The target is an N-acetyltransferase domain-containing protein from leotiomyceta, and the binder is a 65-residue minibinder.

Target sequence: MIDTTSTRPINVRDAVDEDINYIASLGSHVFSTTFGYSVPPHELQAYLDEAYSIPATSQDVKDPNKDMIVATTPDNTVIGFALLTRGTSEPCIVHLENTVEFQRIYVHPDYHGLGVGKILASRIEAMAKEQGFKHIWLGVWEENLKAQKVYEKLGYVKVGEHDFTIGEVVQTDNIMVKQL

Starting binder sequence: MEFSKEFLIILPYFLKYIEKVKKRMKEKGTKKISKEDAENLQLMLKLLYEYATGGYKSRRGAYIV

Everything below, structures and outcomes alike, comes from computational prediction; no binding was measured in an assay.

The first design made three substitutions in the starting binder: Tyr13→Phe + Arg59→Lys + Tyr63→Glu. The predicted consequence was preserved binding, so the parent sequence stayed as it was. On helix 1, Phe13 packed on the target's Val94 and His95 just as Tyr13 had, so the hydroxyl seemed to matter little there. In the C-terminal loop, Arg59 had rested on the target's Thr88, and Lys59 lost that contact. Tyr63 had packed on the target's Tyr106; Glu63 kept that, added Thr34 and Phe35, and hydrogen-bonded to Asn144. The new contacts at 63 may have offset the loss at 59, but the set was only tested together.

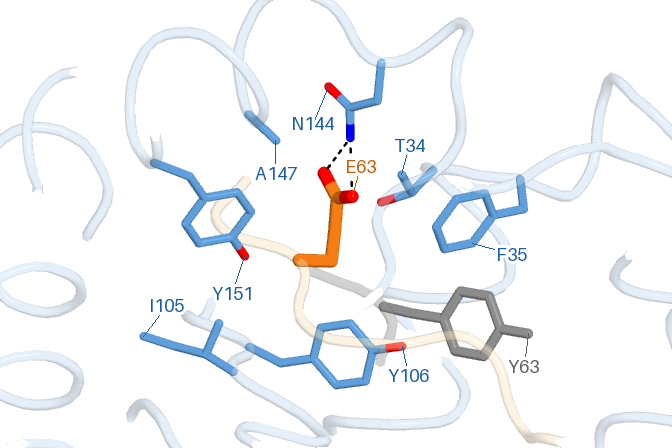
Close-up of Tyr63→Glu, with the old side chain gray, the new one orange and the target's residues, including Phe35, Tyr106, Asn144 and Tyr151, in blue. In every panel, a dashed line is a polar contact in that particular model; only those that persist from model to model count as bonds in the text.

Next came Asn40→Ser + Ala62→Met, again on the starting binder. Modelling against the target placed this design level with the parent sequence, which was kept. Asn40, on helix 2, had only slight contact with the target's Glu97 and Asn98, and Ser40 had none that lasted. Nearby, the binder's Glu36 lost its hydrogen bond to Asn98. In the loop, Ala62 had made little contact, while Met62 packed on the target's Phe31, Phe35 and Tyr106. A plausible reading is that the larger hydrophobic side chain made up for the polar contacts lost on helix 2.

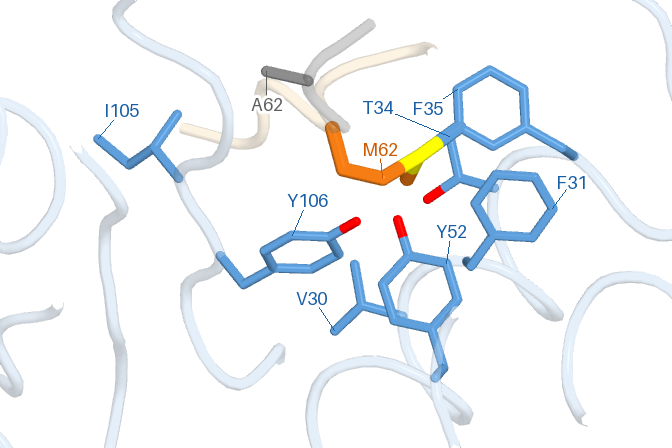
Close-up of Ala62→Met, the old binder laid onto the new pose, with target residues Phe31, Phe35 and Tyr106 among those drawn.

The third design carried Leu47→Glu + Tyr51→His + Lys57→Tyr. Due to these substitutions, the predicted interaction was undermined, and the parent sequence did not change. Leu47 and Tyr51 both sit on helix 2, where they had packed on the target's Ser89 and Pro91 respectively; Lys57, in the loop, had no steady contact. The model was not sure how this design would dock, so its new contacts can't be read. One likely factor is that Glu47 put a negative charge where a hydrophobic side chain had been, close to the target's own Glu90.

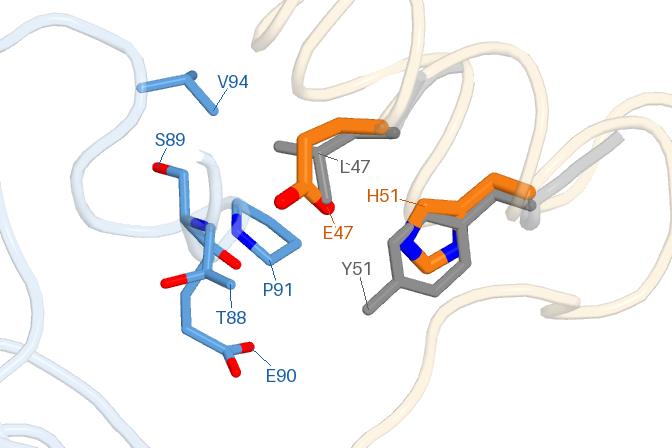
Close-up of Leu47→Glu and Tyr51→His, laid onto the earlier design's pose, with target residues Thr88, Ser89, Glu90, Pro91 and Val94.

Ile10→Ala + Asn40→Thr was tried next. Together they made predicted binding weaker, and the parent sequence stood. Ile10, on helix 1, had packed on the target's Pro91 and Val94, whereas Asn40 had only grazed Glu97 and Asn98. The docked position was again too uncertain to list new contacts. Alanine's side chain is much smaller than isoleucine's, so it probably filled less of the space beside Pro91 and Val94, though Asn40→Thr may have contributed.

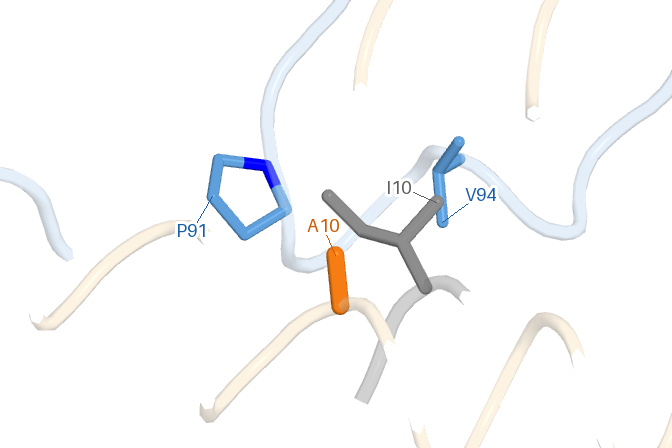
Close-up of Ile10→Ala, with target residues Pro91 and Val94.

Glu39→Asn + Met44→Lys + Tyr63→Arg followed, and predicted binding improved over the parent sequence. This design became the new parent. On helix 2, residue 39 touched nothing steadily before or after. Met44 had only brushed the target's Val94; Lys44 packed on it and its side chain hydrogen-bonded to Val94's backbone. In the loop, Tyr63 had packed on Tyr106, while Arg63 packed on Phe35, Trp141 and Phe164, hydrogen-bonded to Gln171 and formed a salt bridge with Asp173. The positive charge opposite Asp173 is a reasonable partial explanation, but no single substitution was isolated.

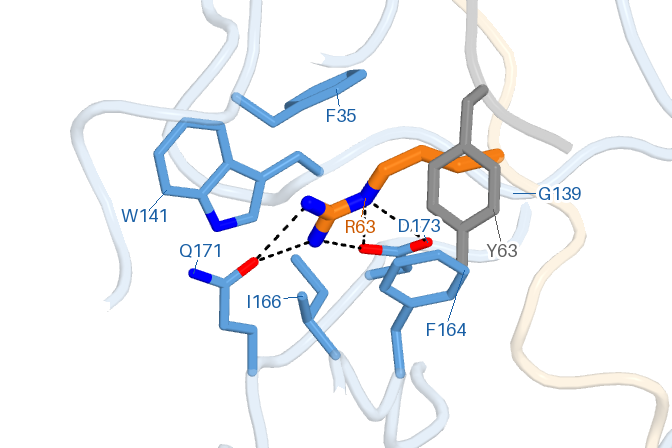
Close-up of Tyr63→Arg, with target residues Phe35, Trp141, Phe164, Gln171 and Asp173 among those drawn.

On that parent, the next design combined Leu43→Thr + Tyr56→His + Ile64→Val + Val65→Gln. The predicted consequence was strengthened binding, and all four were carried forward. On helix 2, Thr43 still packed on the target's Gly87 and Thr88 but lost Ser89. In the loop, His56 hydrogen-bonded to Glu90, where Tyr56 had made no steady contact in this parent. Val64 packed on Ile105 and Tyr151 as Ile64 had. Gln65 gave up Val65's packing on Val30 and Thr34 for slight contact with Val107 and His112. Apart from His56, the contacts mostly thinned, so they don't explain the gain.

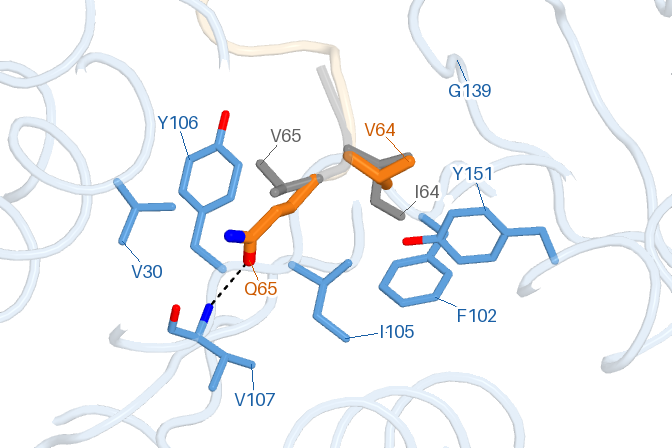
Close-up of Ile64→Val and Val65→Gln, with target residues Val30, Ile105, Tyr106, Val107 and Tyr151 among those drawn.

Leu47→Glu + Gly61→Trp came next. Modelling placed this design far below the parent sequence, which was retained. Leu47 now packed on the target's Ser89, Glu90, Pro91 and Val94, so more depended on it than in the starting binder. Gly61, in the loop, only skimmed Gln103 and Arg104. No dependable docked position came out. Negative charge beside Glu90 and a bulky ring in place of glycine are both plausible causes, and the pair can't be separated.

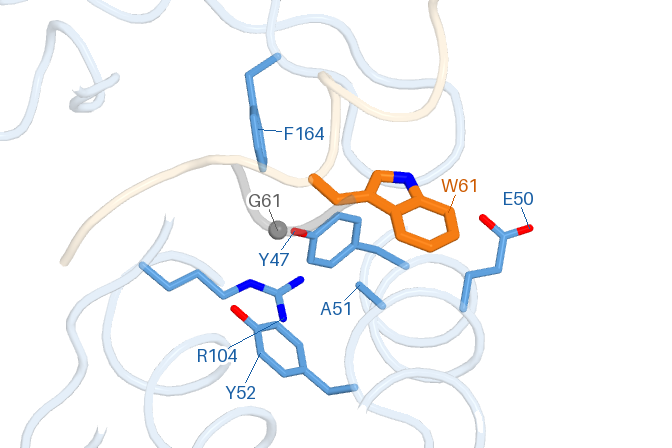
Close-up of Gly61→Trp, with target residues Tyr47, Glu50, Ala51, Arg104 and Phe164 among those drawn.

Then Lys44→Arg + Ala62→Phe. Due to this pair, the predicted interaction was undermined, and neither was kept. Arg44 still hydrogen-bonded to the backbones of the target's Val94 and Leu96 but no longer packed on Val94. Phe62 gained packing on Ile105, while elsewhere Leu47 lost Pro91 and Val64 lost Tyr151. Perhaps the large ring at 62 disturbed its neighbors, but the change at 44 is an equally open suspect.

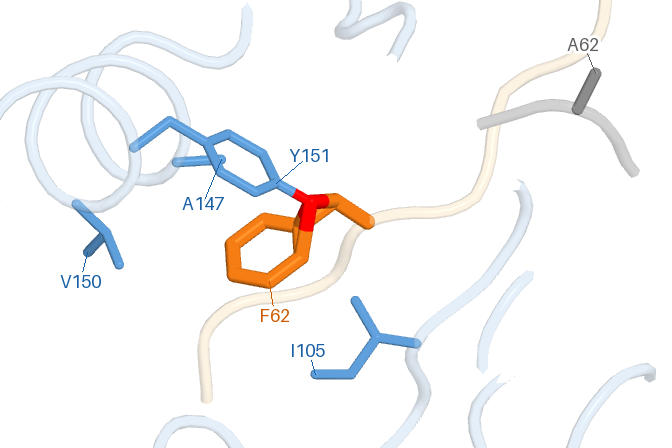
Close-up of Ala62→Phe, the old binder laid onto the new pose, with target residues Ile105, Ala147, Val150 and Tyr151.

The next set was Tyr13→Leu + Gly61→Ser + Ala62→Leu. It made predicted binding no different, so the parent sequence remained. Leu13 held the packing on the target's Val94 and His95. Ser61 added hydrogen bonds to Tyr151 and to the backbone of Phe102, and Leu62 packed on Thr34, Phe35 and Tyr106. Val64, however, lost Tyr151. Gains on paper did not become a predicted improvement, and the contacts don't show why.

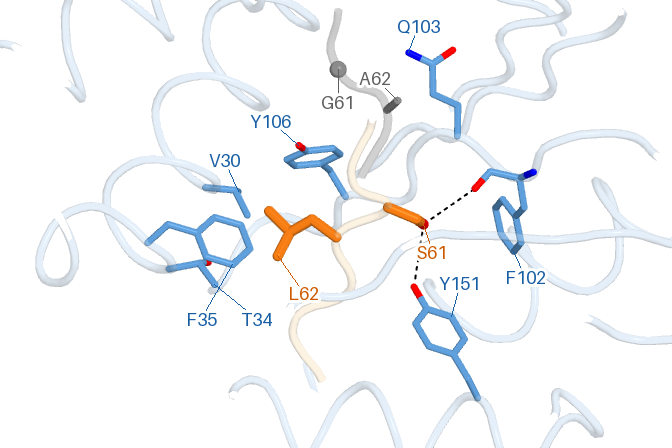
Close-up of Gly61→Ser and Ala62→Leu, the old binder laid onto the new pose, with target residues Thr34, Phe35, Phe102, Tyr106 and Tyr151 among those drawn.

With Glu36→Asp + Lys44→Met + Arg63→Tyr, predicted binding held steady versus the parent sequence, which was not replaced. Asp36, on helix 2, lost the hydrogen bond and packing that Glu36 had made with the target's Asn98, perhaps because its side chain is shorter. Met44 kept Val94 but not the backbone hydrogen bonds. Arg63 had only slight contact with Tyr106 in this parent; Tyr63 packed on Ile105, Gly117, Val150 and Tyr151. So the earlier Lys44 and Arg63 could be swapped back together, alongside Glu36→Asp, without a predicted loss.

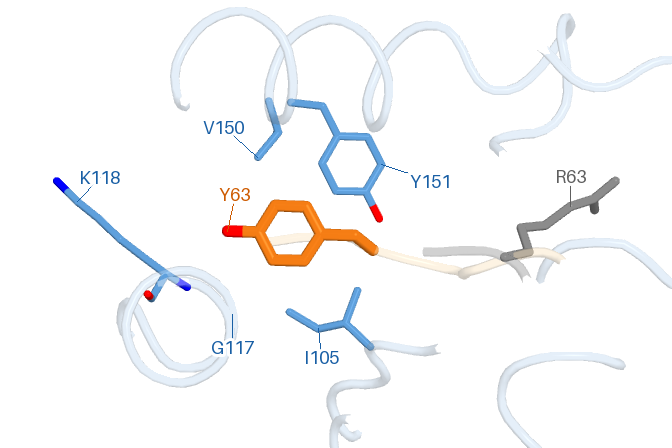
Close-up of Arg63→Tyr, the old binder laid onto the new pose, with target residues Ile105, Gly117, Lys118, Val150 and Tyr151.

Ile9→Val + Tyr17→Asp + Lys20→Ala + Leu47→Met was next. The predicted consequence was weakened binding, and the parent sequence was left alone. Val9 stayed marginal, and Met47 matched Leu47's contacts. The clearer changes were on helix 1: Tyr17 had packed on the target's Glu97, but Asp17 set a like charge near it, and Ala20 lost Lys20's salt bridge with that same residue. Repulsion plus a lost charge pair at Glu97 fits the drop, though all four were tested at once.

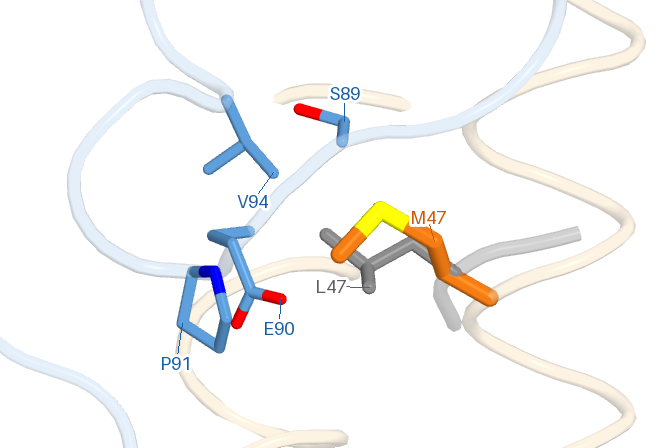
Close-up of Leu47→Met, with target residues Ser89, Glu90, Pro91 and Val94.

Two helix 1 substitutions followed, Pro12→Tyr + Tyr17→Phe. Modelling placed this design above the parent sequence, and it took over as parent. Residue 12 had no steady contact either way. Phe17 packed on the target's Glu97 as Tyr17 had, keeping the aromatic ring without the hydroxyl. Elsewhere, Gln65 gained a backbone hydrogen bond to Asn144 and His56 lost its bond to Glu90. These small shifts don't account for the improvement.

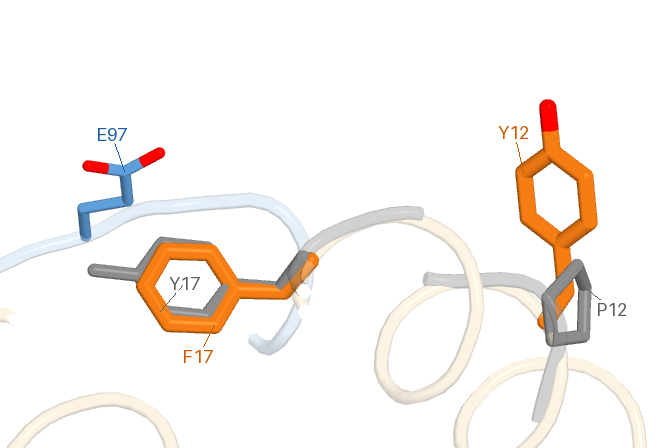
Close-up of Tyr17→Phe and Pro12→Tyr, with target residue Glu97.

Ile10→Asn + Tyr13→Trp + Tyr51→Ile + Arg59→Met was built on the new parent. Due to this set, the predicted interaction was badly undermined, and nothing was kept. Asn10 still packed on the target's Pro91 and reached Val94, and Trp13 kept Val94 and His95. Ile51, by contrast, made only glancing contact with Pro91, and Met59 packed on Tyr47 and Glu50 but lost Arg59's salt bridge with Glu101. Losing that charge pair and Tyr51's aromatic ring may both have hurt.

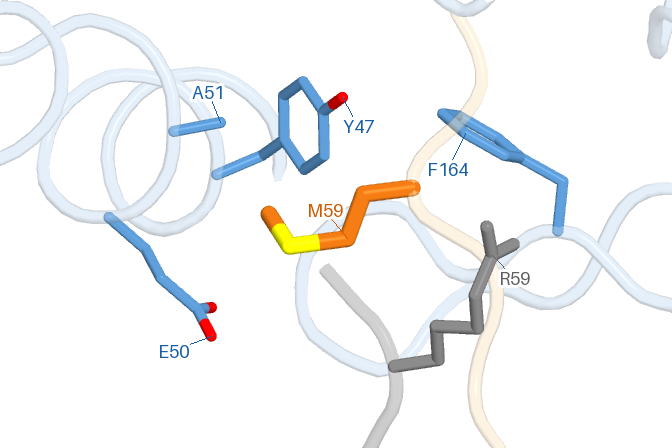
Close-up of Arg59→Met, the old binder laid onto the new pose, with target residues Tyr47, Glu50, Ala51 and Phe164.

Tyr51→Arg + Ala62→Thr + Gln65→Arg made predicted binding weaker, and the parent sequence was kept. Arg51 exchanged packing on the target's Pro91 for a salt bridge with Glu90. Thr62 hydrogen-bonded to Glu101. Gln65 had packed on Val30 and Tyr106 and bonded to the backbone of Val107; Arg65 kept Tyr106, turned to His112 and lost the rest. The new polar contacts evidently did not compensate, possibly because a charged side chain suits the surroundings of Val30 poorly.

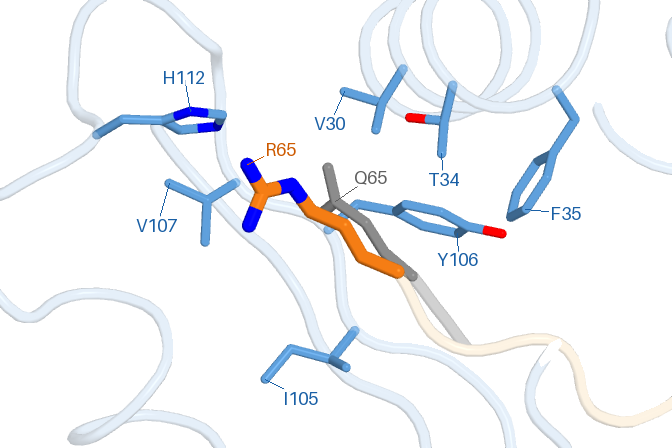
Close-up of Gln65→Arg, with target residues Val30, Tyr106, Val107 and His112 among those drawn.

For Glu6→Lys + Glu36→Met + Leu47→Lys + Gln65→Leu, predicted binding deteriorated sharply versus the parent sequence, which stayed in place. Lys6 still packed on the target's Pro91. Met36 lost the hydrogen bond to Asn98. Lys47 gained a salt bridge with Glu90 but gave up Pro91 and Val94. Leu65 packed on Val30, Thr34, Phe35 and Tyr106 but lost Gln65's hydrogen bonds. Losing polar partners at 36 and 65 and hydrophobic packing at 47 may have added up.

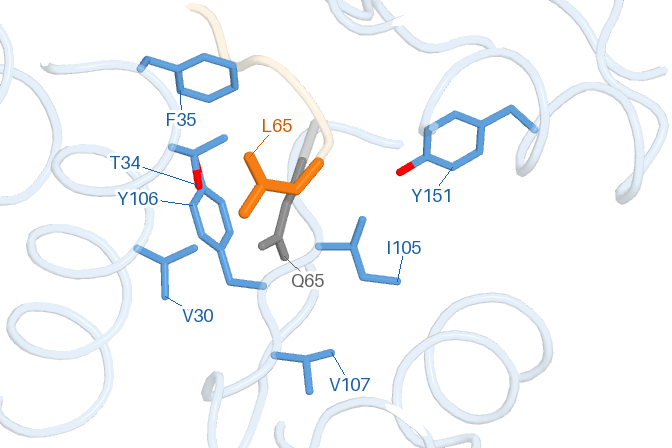
Close-up of Gln65→Leu, with target residues Val30, Thr34, Phe35, Tyr106 and Val107 among those drawn.

Ile9→Leu + Ile10→Phe + Lys46→Tyr was also modelled on this parent. The predicted consequence was much weaker binding, and the parent sequence held. Phe10 moved from the target's Pro91 to Val94, and Leu9 lost its faint contacts. Tyr46, on helix 2, gained packing on Thr88 and Ser89, yet Glu6 and Leu47 both lost Pro91. Added bulk at 10 or 46 may have disturbed the packing around Pro91.

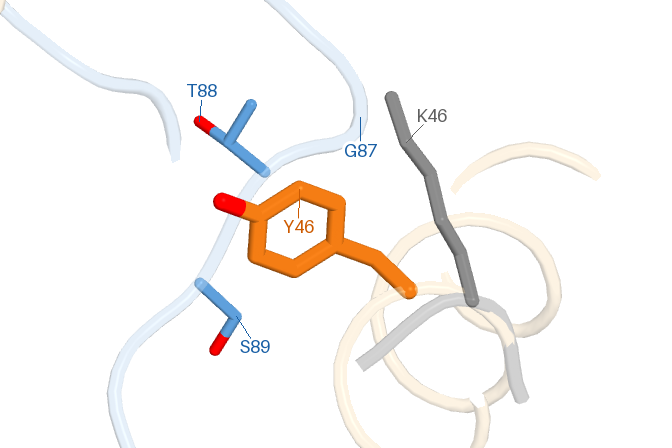
Close-up of Lys46→Tyr, with target residues Gly87, Thr88 and Ser89.

The best design overall was therefore the one that added Pro12→Tyr + Tyr17→Phe, predicted to bind far better than the starting binder.

Final binder sequence: MEFSKEFLIILYYFLKFIEKVKKRMKEKGTKKISKEDANNLQTKLKLLYEYATGGHKSRRGARVQ

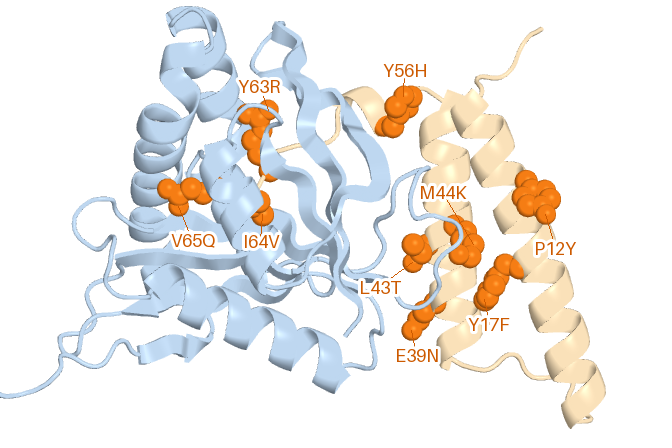
The whole final complex, target pale blue and binder pale orange, with side chains that differ from the start shown as orange spheres.

As for what this target wants, the predictions favor a hydrophobic patch on the two helices facing the target's Pro91 and Val94. Ile10, Leu47 and Tyr51 supply it, and every design that replaced any of them was predicted to be weaker, always alongside other changes. Leu47→Glu and Leu47→Lys look especially unwise. Position 13 accepted Phe or Leu.

Around the target's Glu97 and Asn98, the predictions favor an aromatic residue at 17, a positive charge at 20 and a polar side chain at 36; an acid at 17 is best avoided. In the loop, Arg59 pairs with Glu101, Gln65 offers both packing and hydrogen bonds, and residue 62 tolerated Met or Leu but not, in the sets tried, Phe or Thr. Arg63 pairs well with Asp173, yet Tyr63 did as well in a later set, so that preference is weak. A new contact, even a salt bridge, did not reliably bring a predicted gain when it cost packing on Pro91.